# Nanobody substitutions against an AbiEii toxin

The nanobody covers a patch of loops and helices where prolines, valines and aromatic rings lie among charged side chains. This surface belongs to the nucleotidyl transferase AbiEii toxin of a type IV toxin-antitoxin system from Microbacteriaceae. All structures and outcomes here are computed, and none comes from an experiment.

Target sequence: MTILGADDEGKLRALLDSLGYDLEPSILIGGWATNARVGGEISHDIDLIITEQSLRQRLPERLTEYSENALHSGGKKARGNADGVHVDAYFPHESKLGNKLRLDVAVLTNYVDPNFKVEGWFMLTLDAHIATKIAALIDRHSTEKGKKDARELVALIDKGGDAEKVIEVLIAASDGPKEDVVVYIRTMFELLPKLAGLNQKQRRHYADLAREWSEEARRQTGGFETQHQEPTLPPSPATPPVSGTKARRNGSSRR

Starting nanobody: QVQLQESGGGLVQPGGSLRLSCAASGRTFRVSIMGWFRQAPGKGREFVASIEPVTGVTDYTDSVKGRFTISRDNAKNTMYLQMNNLKPEDTATYYCARISPYYDPRPVESVDHWGQGTQVTVSS

In silico complex, binder last:
């Protein structure tokens, strides 16, 4: 980890604020969006979703070394530089976040937090932001960035991550079978203890959360069960989460 | 903090047209799902149409498809409902609505802010 002086962090935050106003009403994602919600580690990259075509047309004038590149997930994103900082911009009709768990950016723009704006930036809801961090963790868990992703996920989940809402976003935005969300949720909870360095108390707490989130993922994805048997579930010592109102954005996209 | 103000209602003969407008205050309009609901006398509020903030994807209740068009102008913080070929059963108070994340736009429970309403009366 590079140690930054107060002046360097101040310059990064001033740049972030300037971009937010220049690109309003774009959506901040990635590490700076985590920092805005839970503090902690800063980011050396700026990641954002462009919400209007006129803003996309301004990017080459605002960023140096500008290019639009194909994604492995399909579609493309923009990359550029502002004052020595890498900037990635995603486009609702052309981009997905993640390579394995791929989240449709167009769907994510329906999950903006109406009550959380920082300078010029809009933000995803806490739970939609968690969904994007899960996708990042799945891609890069074997790297140093994956350890940071795991620590950020723990902080965001502890801030108030809601299993029902996170899983709704994953199902709505994922371009794969909704049943894969069960696997991704399980995988995240298997990765977090080691990658985030959880202590024994946190590991017990996260074991309970893993059961709760897995049960909720199965509830939202397992609507074809037979009438006379309970679903086959892993053994669980914890009480299942109470079934709530189904997420209204589940399933097919709105058109 | 958010205020929604409808205009454009009135009295019109069957087969006529009206255009409703919804002016939104605040900065969240450009990133919010917006919709129109209506309430006929003695009935509950019902979904008419919705429009997504960034993609522009629209949805309509079956009884208005092909006759009504929802649109938005994000630069003006304004949403519109163009109503053509109006019928007596379209008579209602029409409400502009901001729709919460996580909710299907159709149920009234999905609305986190309502406008004051504007009356549309279709009568000879």
């Amino acid at each position: 980890m590079t140690i930054l002086g107060a002046d360097d962090e101040g310059k990064l935050r001033a740049l972030l604020d300037s971009l937010g106003y220049d690109l309003e009403p774009s959506i901040l994602i990635g590490g700076w969006a985590t920092n805005a919600r839970v503090g902690g580690e800063i980011s050396h990259d700026i990641d954002l979703i462009i919400t209007e075509q006129s803003l996309r047309q301004r990017l080459p004038e605002r960023l140096t070394e500008y290019s639009e590149n194909a994604l492995h997930s399909g579609g493309k994103k923009a990359r550029g530089n502002a004052d020595g900082v890498h900037v990635d911009a995603y486009f609702p009709h052309e981009s997905k976040l993640g390579n394995k768990l791929r989240l449709d950016v167009a769907v994510l723009t329906n999950y903006v937090d109406p009550n959380f704006k920082v300078e010029g930036w809009f933000m995803l809801t806490l739970d939609a932001h968690i969904a994007t961090k899960i996708a990042a963790l799945i891609d890069r868990h074997s790297t140093e960035k994956g350890k940071k992703d795991a620590r950020e996920l723990v902080a965001l989940i502890d801030k108030g991550g809601d299993a029902e809402k996170v899983i709704e976003v994953l199902i709505a935005a994922s371009d794969g079978p909704k049943e894969d969300v069960v696997v991704y949720i399980r995988t995240m909870f298997e990765l977090l203890p080691k990658l985030a360095g959880l202590n024994q108390k946190q590991r017990r707490h996260y074991a309970d959360l893993a059961r709760e989130w897995s049960e909720e993922a199965r509830r939202q994805t397992g609507g074809f069960e037979t009438q006379h048997q309970e679903p086959t579930l892993p053994p669980s010592p914890a009480t299942p989460p109470v079934s709530g109102t189904k997420a209204r954005r589940n399933g097919s996209s709105r058109r | 903090q958010v205020q929604l103000q409808e205009s454009g209602g009135g009295l019109v003969q069957p087969g006529g047209s009206l255009r409703l407008s919804c002016a939104a205050s605040g900065r969240t309009f450009r990133v919010s799902i917006m919709g129109w609901f209506r309430q006929a006398p003695g009935k509950g509020r019902e979904f008419v149409a919705s429009i997504e903030p960034v993609t522009g994807v629209t949805d309509y209740t079956d009884s208005v498809k092909g006759r009504f068009t929802i649109s938005r102008d994000n630069a003006k913080n304004t949403m519109y409902l163009q109503m053509n070929n109006l019928k007596p059963e379209d008579t209602a108070t029409y409400y502009c609505a901001r729709i919460s994340p996580y909710y299907d736009p159709r149920p009234v429970e999905s609305v986190d802010h309502w406008g004051q309403g504007t009356q549309v009366t279709v009568s000879s």

Numbering is sequential along each chain, without an antibody scheme. Initially, CDR1 lies against target Glu24, Pro25, Pro114 and Phe122, CDR2 meets target Pro92, Thr109 and Asn110, and CDR3 reaches target Tyr111, Thr125 and the helix bearing Glu168. Each variant is compared with the parent sequence, the best design so far.

## CDR3 and the polar contacts of CDR1 and CDR2

Tyr102Arg, in CDR3, is predicted to be very harmful. The tyrosine rests against target Tyr111, Thr125, Lys165, Glu168 and Val169, with hydrogen bonds to Thr125 and the Ala128 backbone. The variant cannot be placed reliably, perhaps because a long, charged side chain suits this partly nonpolar site poorly.

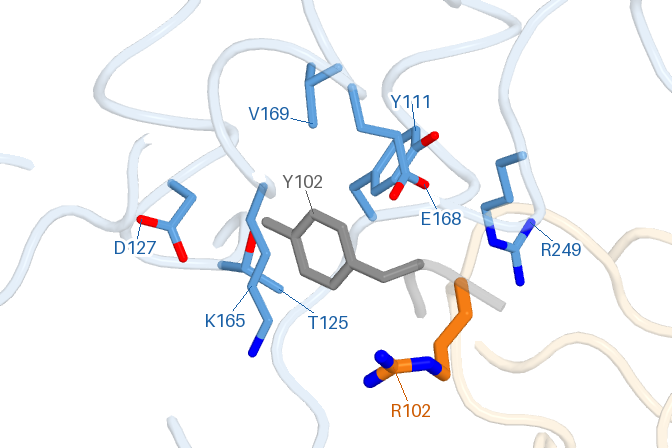
Tyr102Arg overlaid on the parent pose, with the old side chain gray, the new one orange, and target residues including Tyr111, Thr125 and Glu168 blue. In every panel, a dashed line is a polar contact in that particular model; a bond that most other predictions lack is treated as absent in the text.

Arg30Lys + Glu52Arg + Tyr103Arg, spanning all three CDRs, underperforms badly in silico. Lys30 still touches target Pro25 but loses the salt bridge to target Glu52. The binder's own position 52 loses its hydrogen bond to target Asn110, and Arg103 finds no lasting partner. Binder Ile33 and Pro101 also leave target Asn110 and Pro114, respectively. The lost polar bonds may matter, but no substitution is isolated.

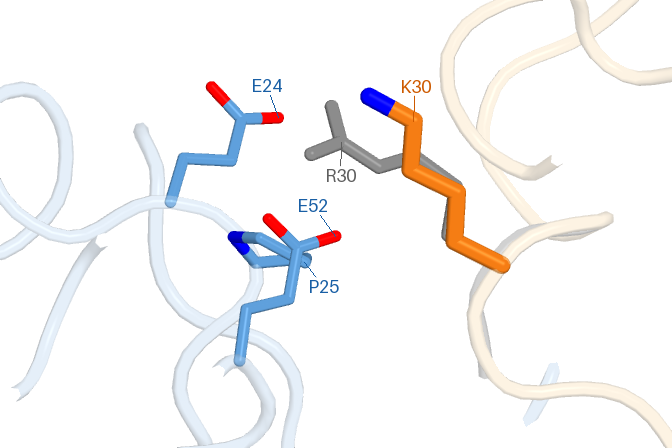
Arg30Lys beside target Glu24, Pro25 and Glu52.

With Pro53Gly + Asp59Gly in CDR2 and Ile99Val in CDR3, the modelled interface deteriorates sharply, leaving no dependable pose. Of the original residues, only Pro53 even grazes the target, at Thr109 and Asn110, so contacts explain little. The glycines may make CDR2 too flexible.

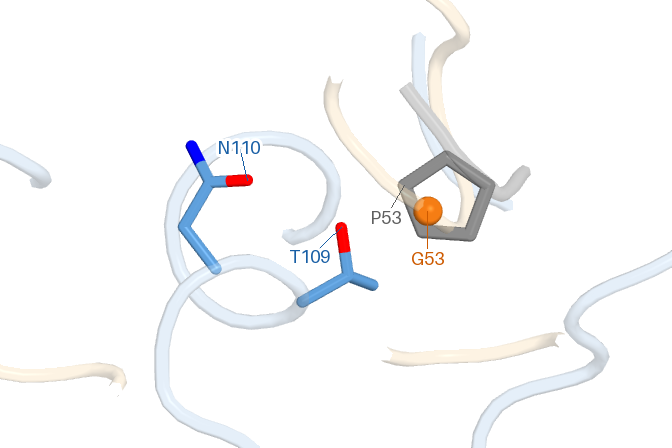
Pro53Gly near target Thr109 and Asn110.

Tyr102Val is predicted to improve binding. Valine gives up the tyrosine's hydrogen bonds and only brushes target Tyr111 and Glu168, which does not explain the gain. The binder shifts, however, and in the new pose its Tyr103 lies against target Glu168 and Ala172, possibly compensating. This variant becomes the parent sequence.

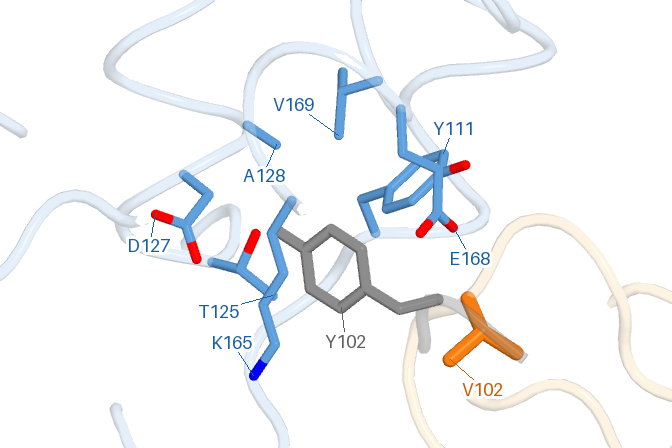
Tyr102Val among target Tyr111, Thr125, Lys165 and Glu168.

Arg30Lys + Pro101Leu + Tyr103Ala is predicted to bind far more weakly. In the parent sequence, Arg30 pairs with target Glu52, Pro101 sits against target Tyr111, Pro114 and Thr125, and the Tyr103 backbone hydrogen-bonds to target Glu168. Altering these CDR1 and CDR3 supports together yields no trustworthy placement, and their shares in the loss are unknown.

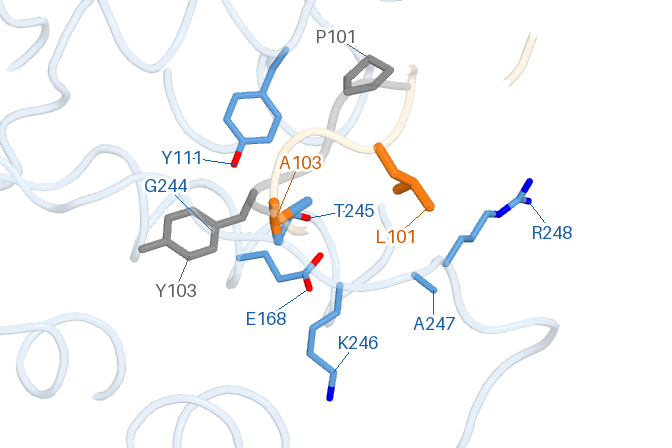
Tyr103Ala and Pro101Leu with target Tyr111, Glu168 and Gly244 through Arg248.

Glu52Thr, in CDR2, is predicted to impair binding. Threonine stays against target Asn110 without the glutamate's hydrogen bond, and binder Ile33 loses contact with the same asparagine. Glutamate probably offers both the reach and the acceptor atoms that this amide needs.

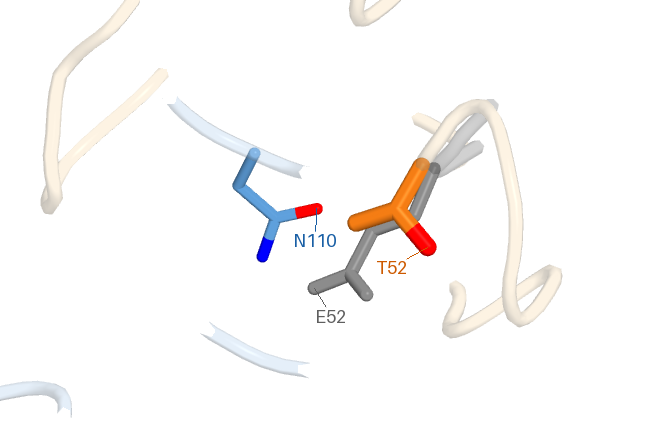
Binder Glu52Thr next to target Asn110.

## CDR1 and CDR2 around the target's prolines

Thr28Trp, in CDR1, outperforms the parent sequence in silico. Both residues touch target Pro114, but the indole offers a broader face to the proline ring, a plausible source of the gain. Binder Arg98 also acquires a hydrogen bond to target Asn115. Trp28 is carried forward alongside Val102.

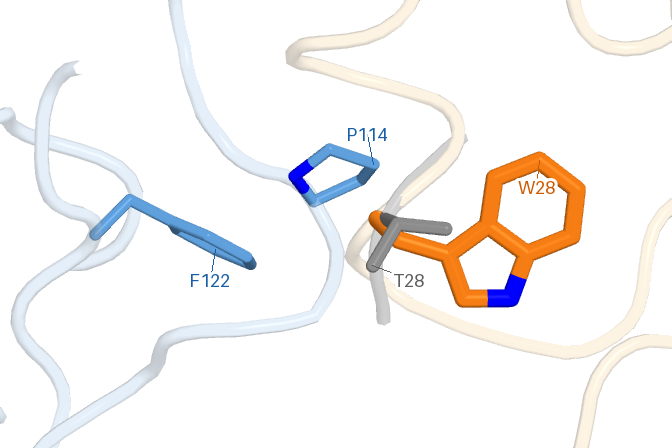
Thr28Trp beside target Pro114 and Phe122.

Val54Ser, in CDR2, is predicted to be strongly harmful. Valine nestles among target Thr51, Pro92 and Thr109, whereas the smaller, polar serine holds no stable contact. The binder moves, and its Trp28, Arg98 and Tyr103 lose interactions with target Pro114, Asn115 and Glu168, respectively. This small hydrophobic contact seems to anchor the whole pose.

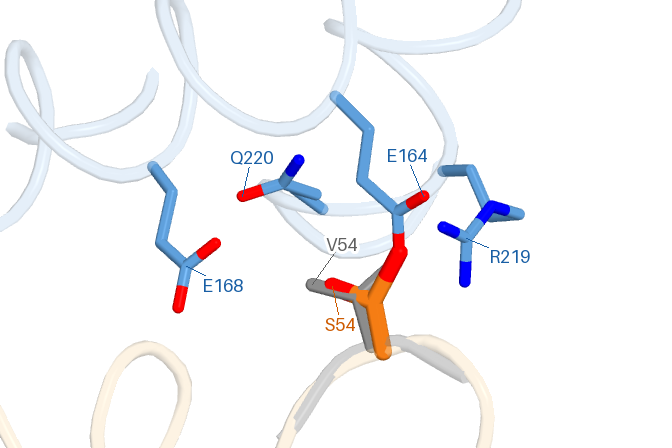
Val54Ser, with the parent overlaid on the variant's pose, and target Glu164, Glu168, Arg219 and Gln220.

For Glu52Arg + Val57Thr + Pro107Leu, the prediction is much weaker binding. Positions 57 in CDR2 and 107 in CDR3 have no persistent partner before or after, while Arg52 again lacks the hydrogen bond to target Asn110, which binder Ile33 also leaves. Binder Arg27 trades its salt bridge with target Glu24 for a bond to that residue's backbone, and Trp28 slides from target Pro114 to Phe122. Given Glu52Thr, position 52 is a reasonable suspect.

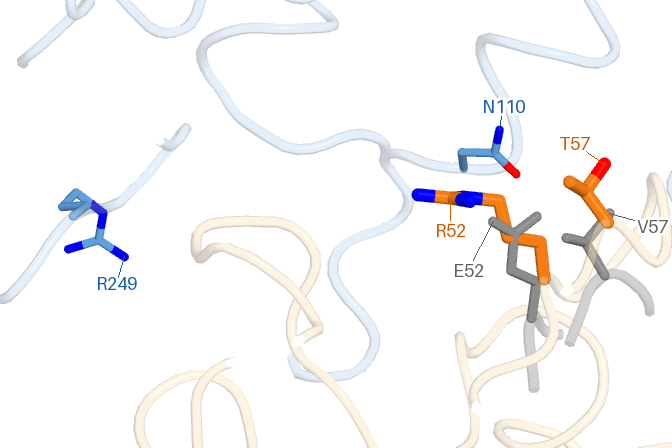
Binder Glu52Arg and Val57Thr with target Asn110 and Arg249.

Arg27Glu + Ser50Arg + Asp104Ser, with a substitution in each CDR, is predicted to be harmless but no better, so the parent sequence stays. Glu27 replaces the salt bridge to target Glu24 with a like-charge pairing, Arg50 gains a hydrogen bond to the backbone of target Pro235, and position 104 remains unengaged. In the shifted pose, Trp28 gains target Phe122 and Tyr103 loses target Ala172. Gains and losses may cancel.

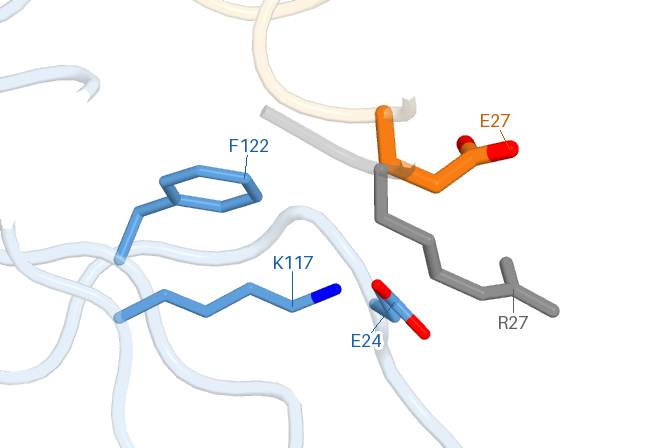
Arg27Glu near target Glu24, Lys117 and Phe122.

Val31Trp, in CDR1, makes the modelled interface deteriorate severely. Valine fits against target Pro25, Val112 and Phe122. Tryptophan keeps these, adds target Ile27, Thr51 and Thr109, and hydrogen-bonds to the Pro25 backbone, but the pose changes. The extra contacts do not explain the loss, though the bulky ring may push the binder out of a better fit.

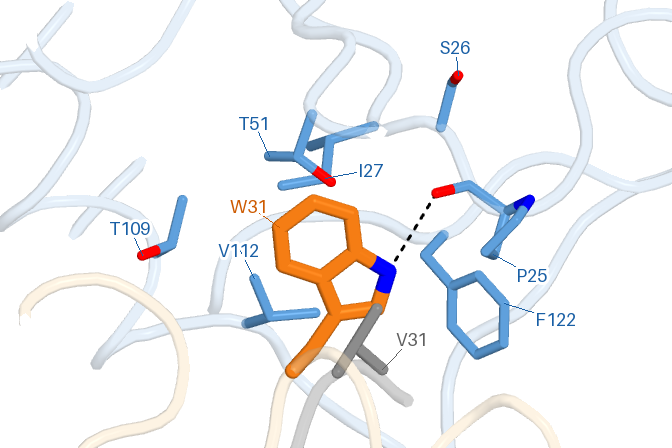
Val31Trp among target Pro25, Ile27, Thr51, Thr109, Val112 and Phe122.

## CDR3 and CDR1 along target Tyr111 to Asn115

Ser100Val + Val102Tyr + Pro107Leu, all in CDR3, is predicted to bind more tightly. The restored tyrosine meets target Tyr111, Lys165 and Val169 and hydrogen-bonds to Thr125, while binder Tyr103 releases target Glu168 and Ala172. Position 100 still has no regular contact, and Leu107 only skims target Asn250. Since valine beat tyrosine earlier, the best residue at 102 may depend on the surrounding sequence. All three substitutions enter the parent sequence, with the credit shared.

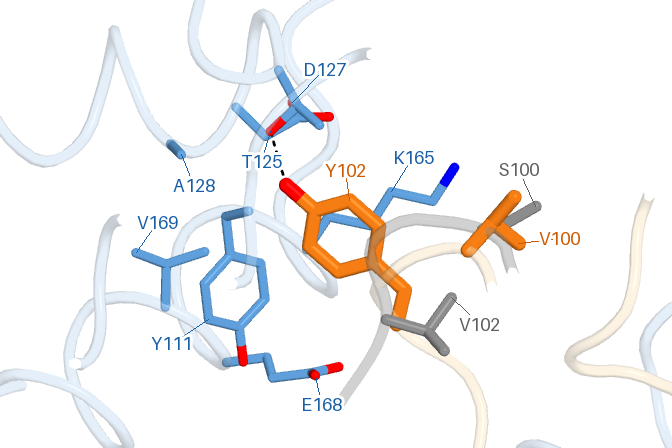
Val102Tyr and Ser100Val with target Tyr111, Thr125, Lys165 and Val169.

Tyr103His is predicted to be neutral and is not kept. The CDR3 tyrosine now touches only target Ser253, near the chain's end, and histidine has no consistent partner. That contact appears to contribute little.

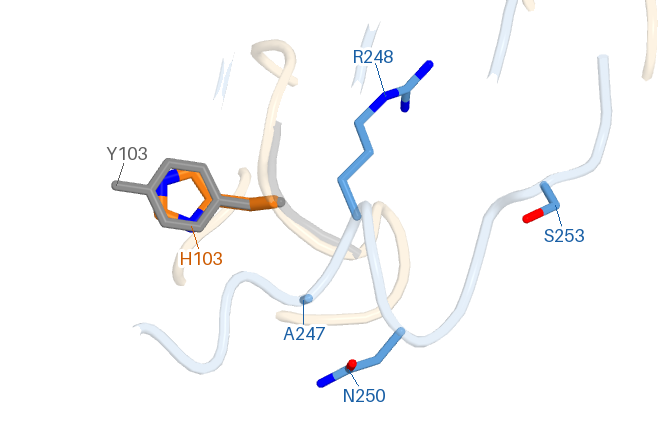
Tyr103His near target Ala247, Arg248, Asn250 and Ser253.

Ser32Arg + Tyr102Phe + Leu107Met underperforms by a wide margin in silico, and its placement is uncertain. Phenylalanine lacks the tyrosine's hydroxyl, the likely link to target Thr125. Ser32 in CDR1 and Leu107 make only glancing contact with target Pro114 and Asn250, respectively, though an arginine at 32 could crowd the interface. These effects cannot be separated.

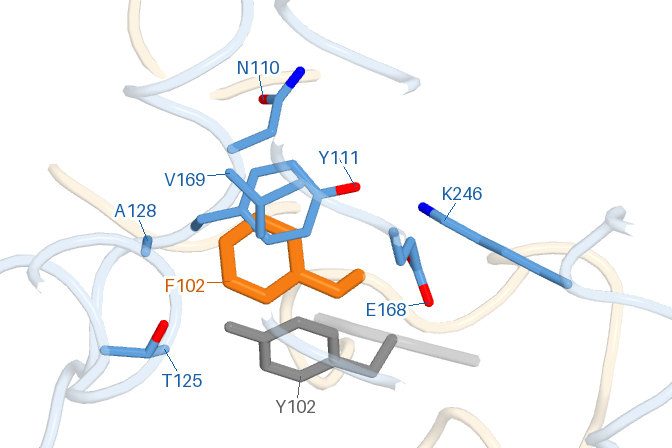
Tyr102Phe overlaid on the parent pose, with target Tyr111, Thr125, Ala128 and Val169.

Pro101Leu alone is predicted to impair binding greatly. Leucine keeps the proline's contact with target Tyr111 and adds Asn110, and as the pose shifts, binder Val100 and Asp112 reach target Pro114 and Asn115. Neighbouring Tyr102, however, loses target Tyr111, Val169 and its hydrogen bond to Thr125. The rigid proline probably holds CDR3 in the shape that seats the tyrosine.

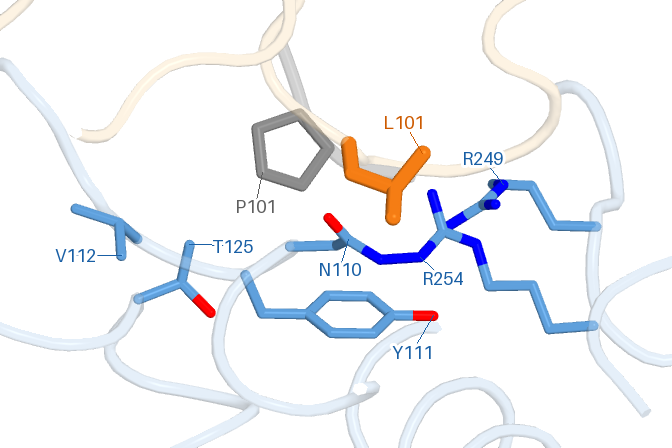
Pro101Leu beside target Asn110, Tyr111, Val112 and Thr125.

Trp28Thr, a reversion in CDR1, is predicted to be very harmful. Tryptophan spans target Pro114 and Phe122, while threonine ends up at target Asn110 and Val112 in a displaced pose. Binder Arg27 loses target Phe122, and Arg98 loses target Pro114 and Asn115. Together with Thr28Trp, this suggests that the large ring steadies both loops.

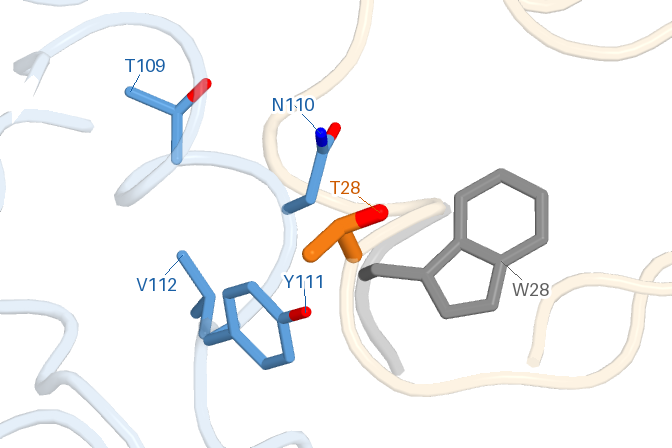
Trp28Thr, with the parent overlaid on the variant's pose, and target Thr109, Asn110, Tyr111 and Val112.

## The whole interface

The best design carries Thr28Trp + Ser100Val + Pro107Leu, with tyrosine back at 102. It far outperforms the starting nanobody in silico, and its interface is predicted with confidence.

Final nanobody: QVQLQESGGGLVQPGGSLRLSCAASGRWFRVSIMGWFRQAPGKGREFVASIEPVTGVTDYTDSVKGRFTISRDNAKNTMYLQMNNLKPEDTATYYCARIVPYYDPRLVESVDHWGQGTQVTVSS

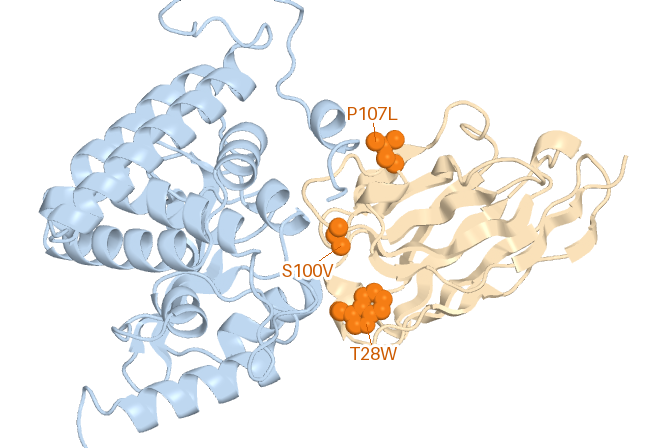
The final complex, with the target pale blue, the binder pale orange, and the side chains of Thr28Trp, Ser100Val and Pro107Leu as orange spheres.

The predictions favor a large aromatic residue at binder position 28, over target Pro114 and Phe122, and compact hydrophobic residues at 31 and 54, against target Pro25 and Pro92. They favor glutamate at binder 52 to hydrogen-bond with target Asn110. The best model also pairs Arg30 with target Glu52 and Arg98 with target Asn115, although neither arginine is tested alone. In CDR3, the preference is for proline at 101 and, in the company of Val100 and Leu107, tyrosine at 102 against target Tyr111 and Thr125. Position 103 tolerates histidine.

The predictions argue against a bulky ring at binder 31, a small polar residue at 28 or 54, losing the glutamate at 52, leucine at 101 and arginine at 102. On this surface they favor side chains sized to their sites, since added contacts alone do not ensure a better modelled interface.